# Substitutions in a nanobody against an RNA-binding S4 domain protein

The target is an RNA-binding S4 domain-containing protein from an Oscillospiraceae bacterium.

Target sequence: MKTNTVTISTEFIRLDAFLKLTGEAPSGGQAKTWIQSGRITVNGEVCFQRGKKLRPGDNVGIGEEKTINVGSE

Starting nanobody, numbered sequentially along the chain: QVQLVESGGGLVQAGGSLRLSCAASGRTSNIYASGWFRQAPGKEREFVAVVSISSGDTDYAHSVKGRFTISRDNAKNTVYLQMNSLKPEDTAVYYCAVLDSSRPPGEWAYWGQGTQVTVSS

The predicted pose of the binder on its target:
């Protein structure tokens, strides 16, 4: 399992924006497709909410192989 | 091994309503999300709606938001699509599908055979 931390400077970030920030999704349309297809988990549970507010301490799973922790600056 | 059977399709006038059902059988204990997709003649299959089994989270295609509602009866392993204010553009074969935790995340591996919805003007 690969685990990375990507920091945010705000109190929260939308899930779709986070996927773009990390470089995992190159566009909002691709982030939408991934979320709607069920590839994305938040704190271990599948998340279909593109606007889910992520805060430091949350983790985002992408498929089977990658987890990105939300950190603070 | 999951089998999905759609029902509830048919012919309806514009502005009307239909309720689709999708009953799952077989090894259903690993299903964590259910979804509806549709395919009109000559077009690619498109996403319509999805629901998470555990959280109840839903999402919808922009073209159906506000008119369609996905819901699930967990005890019956059945997902529903309530379609209101139907338009001729909604004419398509509607397929249900599920996500299963024994498969790669995001892989819609189990599909029904589809049910025809035809909306006349």
């Amino acid at each position: 399992m690969k685990t990375n931390t990507v920091t945010i400077s705000t109190e929260f970030i939308r899930l779709d924006a986070f996927l773009k920030l990390t470089g995992e999704a190159p566009s909002g349309g691709q982030a939408k497709t991934w979320i709607q297809s069920g590839r994305i988990t938040v704190n271990g549970e599948v998340c279909f909410q593109r606007g889910k507010k992520l805060r430091p301490g949350d983790n985002v799973g992408i498929g089977e192989e990658k987890t990105i922790n939300v950190g603070s600056e | 091994q999951v089998q999905l059977v759609e029902s509830g399709g048919g012919l309806v006038q514009a502005g009307g309503s239909l309720r689709l059902s999708c009953a799952a059988s077989g090894r259903t204990s690993n299903i964590y999300a259910s979804g509806w997709f549709r395919q009109a003649p000559g077009k690619e299959r498109e996403f319509v709606a999805v629901v998470s089994i555990s959280s109840g989270d839903t999402d919808y295609a922009h073209s159906v938001k506000g008119r369609f509602t996905i819901s699930r009866d967990n005890a019956k392993n059945t997902v529903y699509l309530q379609m209101n204010s139907l338009k001729p553009e909604d004419t398509a074969v509607y397929y249900c599908a599920v996500l299963d935790s024994s498969r790669p995340p995001g892989e819609w591996a189990y599909w029904g055979q589809g049910t025809q919805v035809t909306v006349s003007s």

All structures and binding effects here are computed, and none has been checked by experiment.

Design 1. Ser52Ile + Trp108Leu ranks worse than the starting nanobody, which remains the incumbent. In the binder, CDR2 Ser52 packs against target Phe48, while CDR3 Trp108 rests on target Ser37 and hydrogen-bonds to its backbone. Leucine lacks the indole NH for such a bond, but the variant has no reliable pose, and either substitution could be responsible.

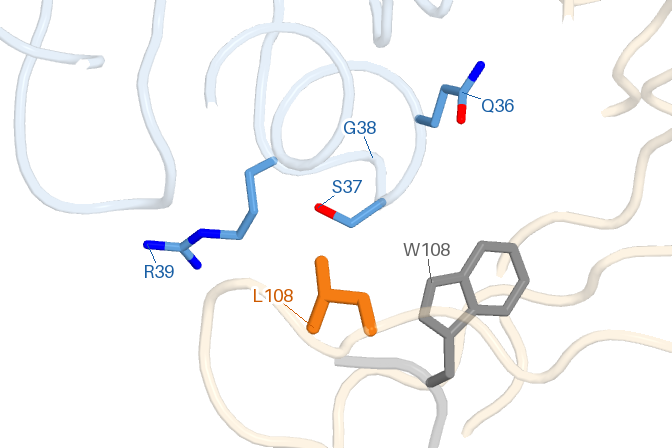
Trp108Leu near target Gln36, Ser37, Gly38 and Arg39, with the old side chain gray, the new one orange and target residues blue. Dashes in these pictures mark polar contacts in a single prediction; the text goes by what most predictions agree on, which may be fewer bonds.

Design 2. Asp59Tyr is predicted to impair binding. This CDR2 aspartate hydrogen-bonds to target Gln36 and forms a salt bridge with target Arg50. With tyrosine, the model cannot place the nanobody confidently. The substitution stands alone, so the site probably needs a compact, negatively charged side chain.

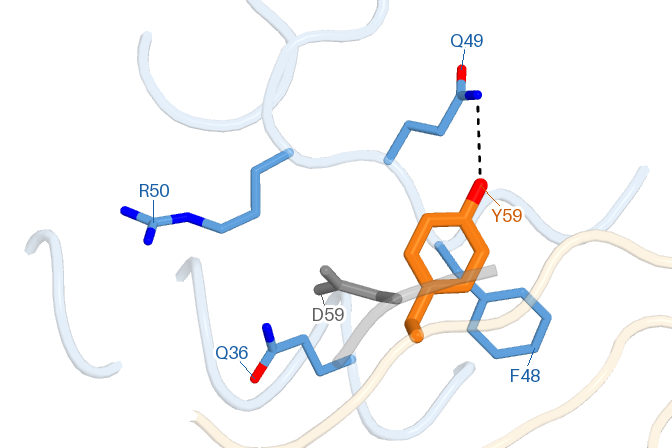
Asp59Tyr beside target Gln36, Phe48, Gln49 and Arg50.

Design 3. Ser54Lys + Leu99Gly is expected to be a weaker binder. CDR2 Ser54 hydrogen-bonds to target Glu45, and CDR3 Leu99 grazes target Ser37, Gly38 and Phe48. Lysine could in principle pair with the glutamate, while glycine may loosen CDR3, but no dependable pose emerges to show either effect.

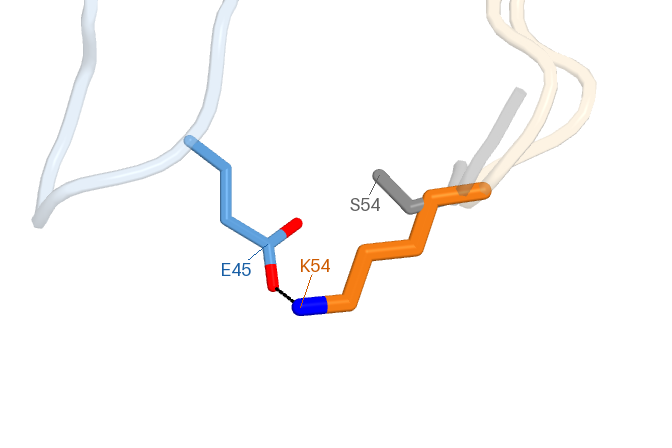
Ser54Lys next to target Glu45.

Design 4. Asp59Trp + Leu99Val ranks below the incumbent, and its placement is uncertain. Tryptophan removes the charge that pairs with target Arg50, as tyrosine did. That loss is a plausible cause, although shortening the binder's Leu99 may contribute.

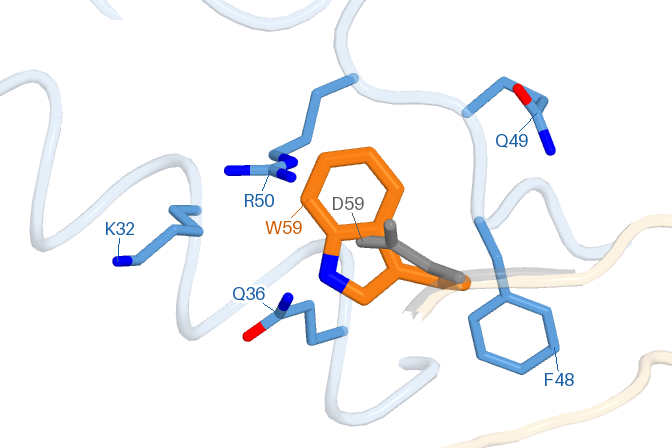
Asp59Trp, laid onto the earlier design's pose, near target Gln36, Phe48, Gln49 and Arg50.

Design 5. Ser52Phe + Ser55Lys + Thr58Leu + Pro104His is predicted to weaken binding. Besides Ser52 on target Phe48, these binder residues make only glancing contacts: CDR2 Ser55 with target Glu45, CDR2 Thr58 with Phe48 and Gln49, and CDR3 Pro104 with Glu64. All four replacements are larger, so crowding is possible, but without a trustworthy pose the cause stays open.

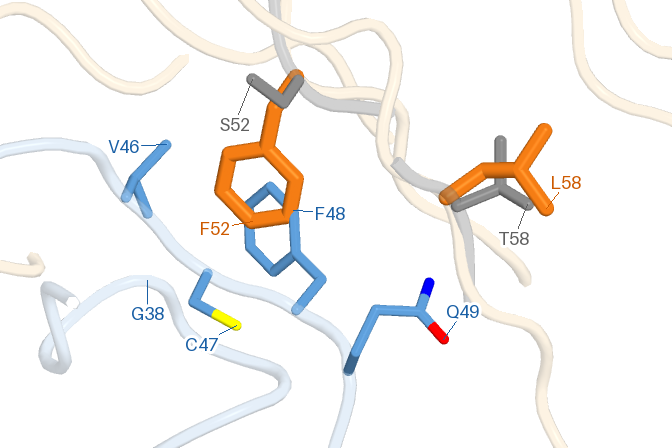
Ser52Phe and Thr58Leu, laid onto the earlier design's pose, near target Val46, Phe48 and Gln49.

Design 6. Tyr32Arg + Asp59Trp ranks worse, again with no settled pose. The binder gives up both the CDR1 tyrosine that packs on target Val46 and the aspartate that engages target Gln36 and Arg50. Since replacing Asp59 alone can be damaging, this says little about arginine at 32.

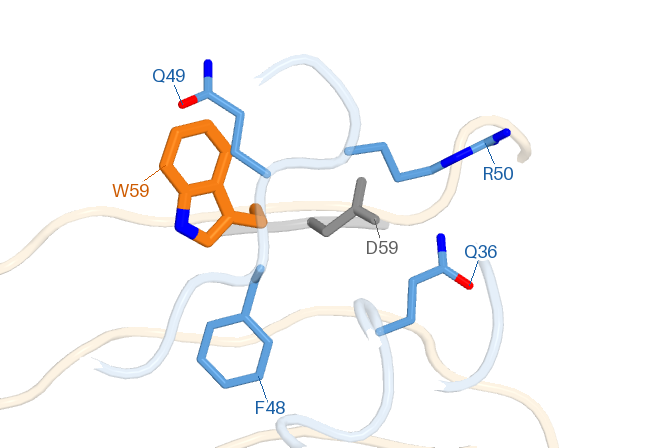
Asp59Trp among target Gln36, Phe48, Gln49 and Arg50.

Design 7. Asp57Gly + Pro105Ile is predicted to improve binding and becomes the incumbent. In CDR2, Asp57 packed against target Gln49, whereas glycine only brushes Gln49 and Phe48. In CDR3, isoleucine keeps proline's packing on target Gly63 and Glu64, reaches Arg39, and adds a backbone hydrogen bond to Glu64. Unlike proline, it has a backbone NH to donate. The binder's Asp59 also now packs on target Gln36. Either substitution, or both, may supply the gain.

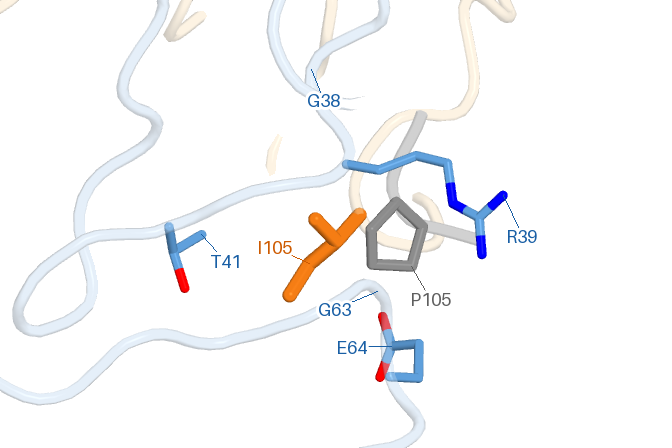
Pro105Ile near target Arg39, Thr41, Gly63 and Glu64.

Design 8. Asp59Thr + Pro104Ile ranks far worse and cannot be positioned with confidence. Threonine is small and polar but cannot form the salt bridge to target Arg50, which suggests that charge matters as well as size. Replacing the binder's Pro104, at the edge of target Glu64, may also disturb CDR3.

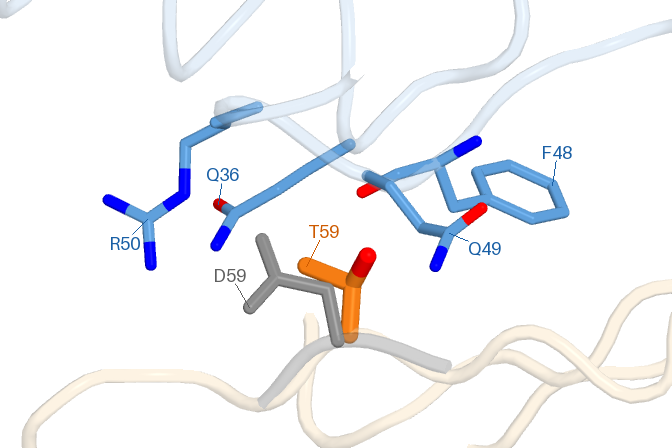
Asp59Thr, laid onto the earlier design's pose, beside target Gln36, Phe48, Gln49 and Arg50.

Design 9. Thr58Asn is expected to be a stronger binder and is carried forward. The threonine skims target Phe48, and asparagine lightly touches both Phe48 and Gln49. The neighboring binder residue, Asp59, gains packing on Phe48, so the benefit may come from a subtle reseating of CDR2.

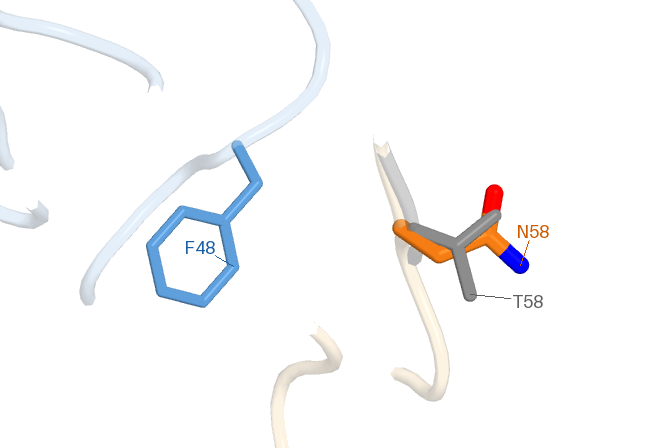
Thr58Asn beside target Phe48.

Design 10. Val51Ile ranks about the same, so the incumbent stays. Both side chains at this CDR2 position make only marginal contact with target Phe48, and the extra methylene group appears to add nothing.

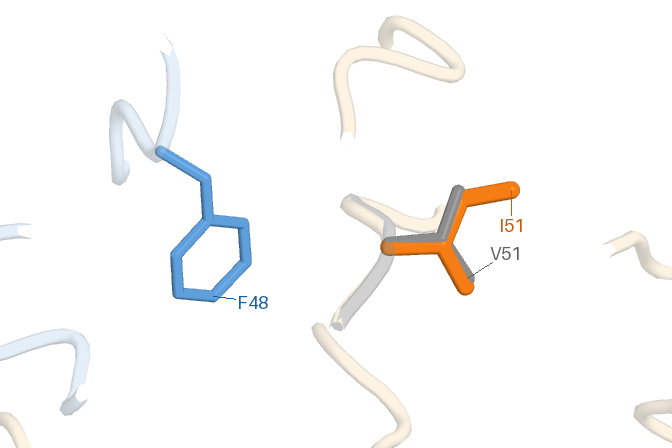
Val51Ile near target Phe48.

Design 11. Ser34Ala + Glu107Val ranks better and takes over as the incumbent. Neither CDR1 position 34 nor CDR3 position 107 touches the target consistently, before or after. Contacts do not explain the result, though an effect on the nanobody's own conformation is possible.

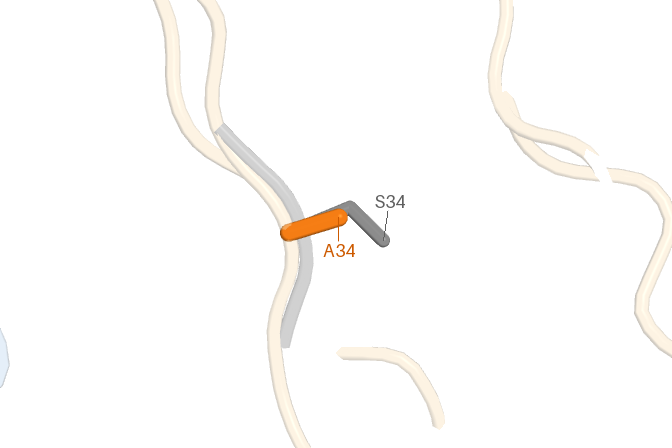
Ser34Ala, with no target residue close enough to be drawn.

Design 12. Tyr32Arg + Val51Ile + Ser54Val + Arg103Phe is predicted to strengthen binding, and all four are kept. The binder's Arg32 trades tyrosine's packing on target Val46 for a salt bridge with Glu45. Val54 packs against that same glutamate, which Ser54 by now only grazed. Ile51 stays peripheral, and CDR3 Phe103 loses arginine's faint contact with target Glu64.

Elsewhere, binder Leu99 gains packing on target Val46 and binder Pro104 on target Glu64, while binder Gly106 forms a backbone-to-backbone hydrogen bond with target Gly38. Binder Ser52 stops packing on target Phe48. The new charge pair is an attractive explanation, but no substitution is isolated.

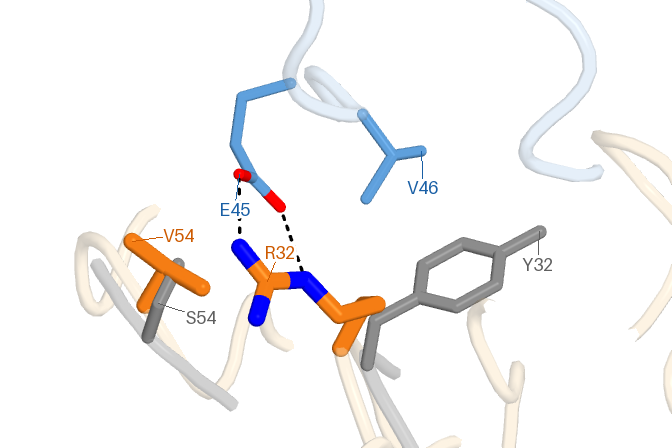
Tyr32Arg and Ser54Val near target Glu45 and Val46.

Design 13. Gly57Pro is expected to be a much weaker binder. Proline packs on target Gln49 and binder Ser52 returns to target Phe48, but binder Leu99 and Trp108 lose their packing on target Val46 and Phe48, respectively. A side chain at 57 may shift the nanobody, gaining local contact at the expense of CDR3.

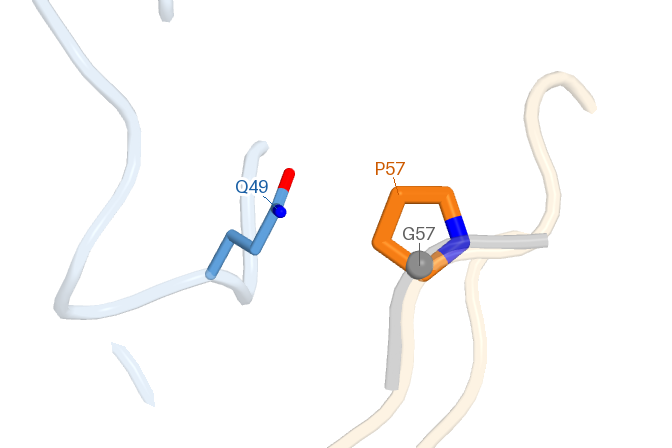
Gly57Pro beside target Gln49.

Design 14. Arg32Tyr + Asn58Thr, which restores two starting residues, ranks worse. Tyrosine returns to target Val46, the salt bridge to Glu45 disappears, and threonine loses the light touch on Gln49. Binder Ser52 regains target Phe48, but Val54, Leu99 and Pro104 lose their packing on the target. This supports Arg32 and Asn58 as a pair without separating their contributions.

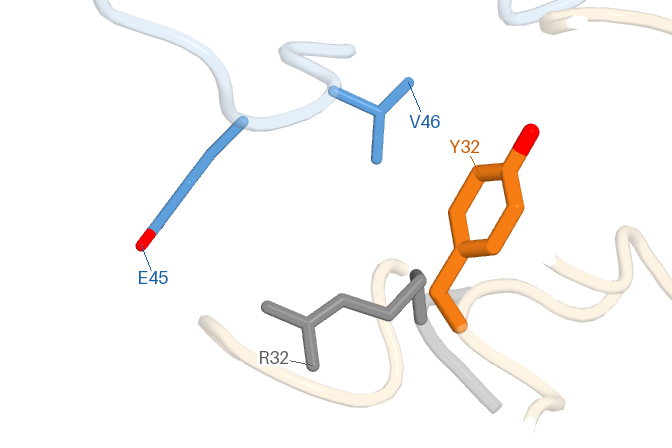
Arg32Tyr near target Glu45 and Val46.

Design 15. Arg32His + Val54Lys + Asn58Met + Ile105Asn is predicted to impair binding greatly. His32 packs on target Val46, and Lys54 takes over the salt bridge to Glu45. Met58 only skims target Phe48. Asn105 keeps the Arg39 contact and the backbone bond to Glu64, and adds another hydrogen bond there, but loses isoleucine's packing on target Thr41, Gly63 and Glu64. Binder Leu99 also leaves target Val46. The new polar contacts apparently cannot offset the combined losses.

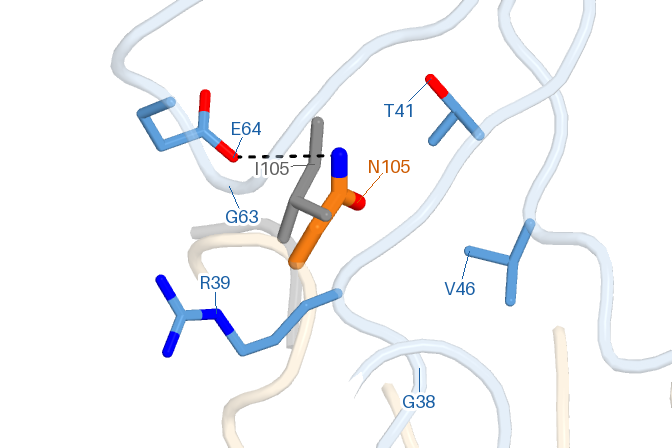
Ile105Asn among target Arg39, Thr41, Gly63 and Glu64.

Design 16. Gly57Leu + Ile105Phe ranks far below the incumbent. Leu57 packs on target Gln49. Phe105 retains target Arg39, Thr41 and the backbone bond to Glu64, but swaps packing on Gly63 and Glu64 for Val46. Binder Ser52 regains target Phe48, while Arg32 loses its salt bridge and Leu99 its packing. The pattern partly echoes Gly57Pro, so the aromatic ring need not be the cause.

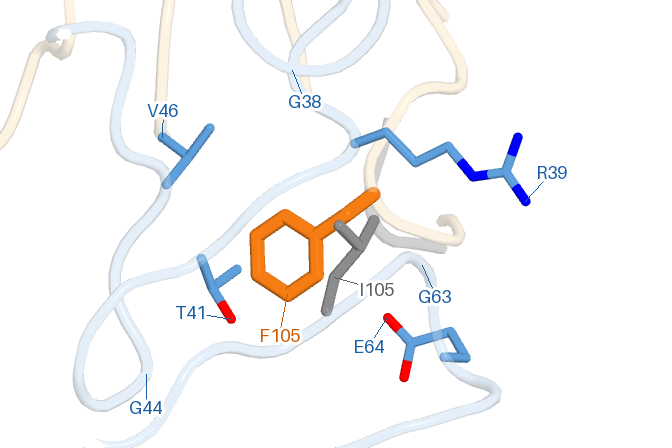
Ile105Phe near target Arg39, Thr41, Val46, Gly63 and Glu64.

Design 17. Gly57Ala + Gly106Ala is expected to bind far more weakly. Ala57 packs on target Gln49, and Ala106 packs on target Arg39 but lacks glycine's backbone bond to Gly38. Binder Ser52 again meets target Phe48, while Leu99, Pro104 and Ile105 lose packing on target Val46, Glu64 and Thr41, respectively. Even a methyl group may be too much at one or both positions.

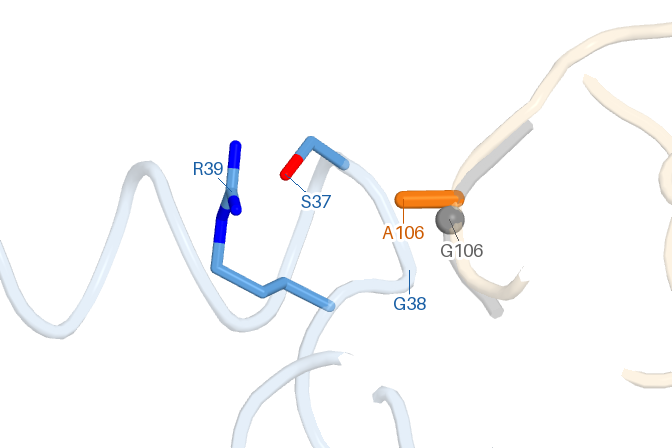
Gly106Ala beside target Ser37, Gly38 and Arg39.

The best overall is design 12, which ranks far better than the start and has a confidently predicted interface. It carries Tyr32Arg + Ser34Ala + Val51Ile + Ser54Val + Asp57Gly + Thr58Asn + Arg103Phe + Pro105Ile + Glu107Val.

Final sequence: QVQLVESGGGLVQAGGSLRLSCAASGRTSNIRAAGWFRQAPGKEREFVAVISIVSGGNDYAHSVKGRFTISRDNAKNTVYLQMNSLKPEDTAVYYCAVLDSSFPIGVWAYWGQGTQVTVSS

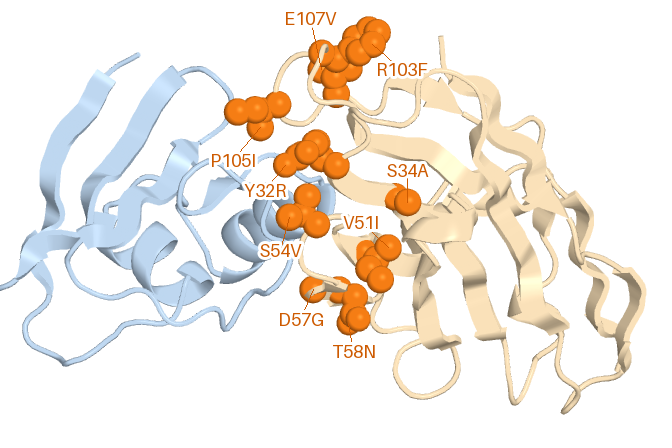
The final complex, with the target pale blue, the binder pale orange and side chains that differ from the start shown as orange spheres.

For this target, the predictions favor charge pairing at two sites: binder Asp59 against target Arg50 and Gln36, and binder Arg32, supported by Val54, against target Glu45. Between them, binder Ala33, Val50 and Trp108 cover target Phe48, and Leu99 covers Val46, all with nonpolar surface. Trp108 also bonds to the backbone of target Ser37, while the binder's framework Phe47 and Tyr60 engage target Gln36. A branched aliphatic residue at binder position 105 suits target Arg39, Thr41, Gly63 and Glu64, with Pro104 alongside.

The predictions also favor asparagine at binder position 58 and glycine at 57 and 106, although 106 changes only in combination. They argue against neutral replacements for Asp59, side chains at 57, and added local contacts that cost CDR3 its packing on the target.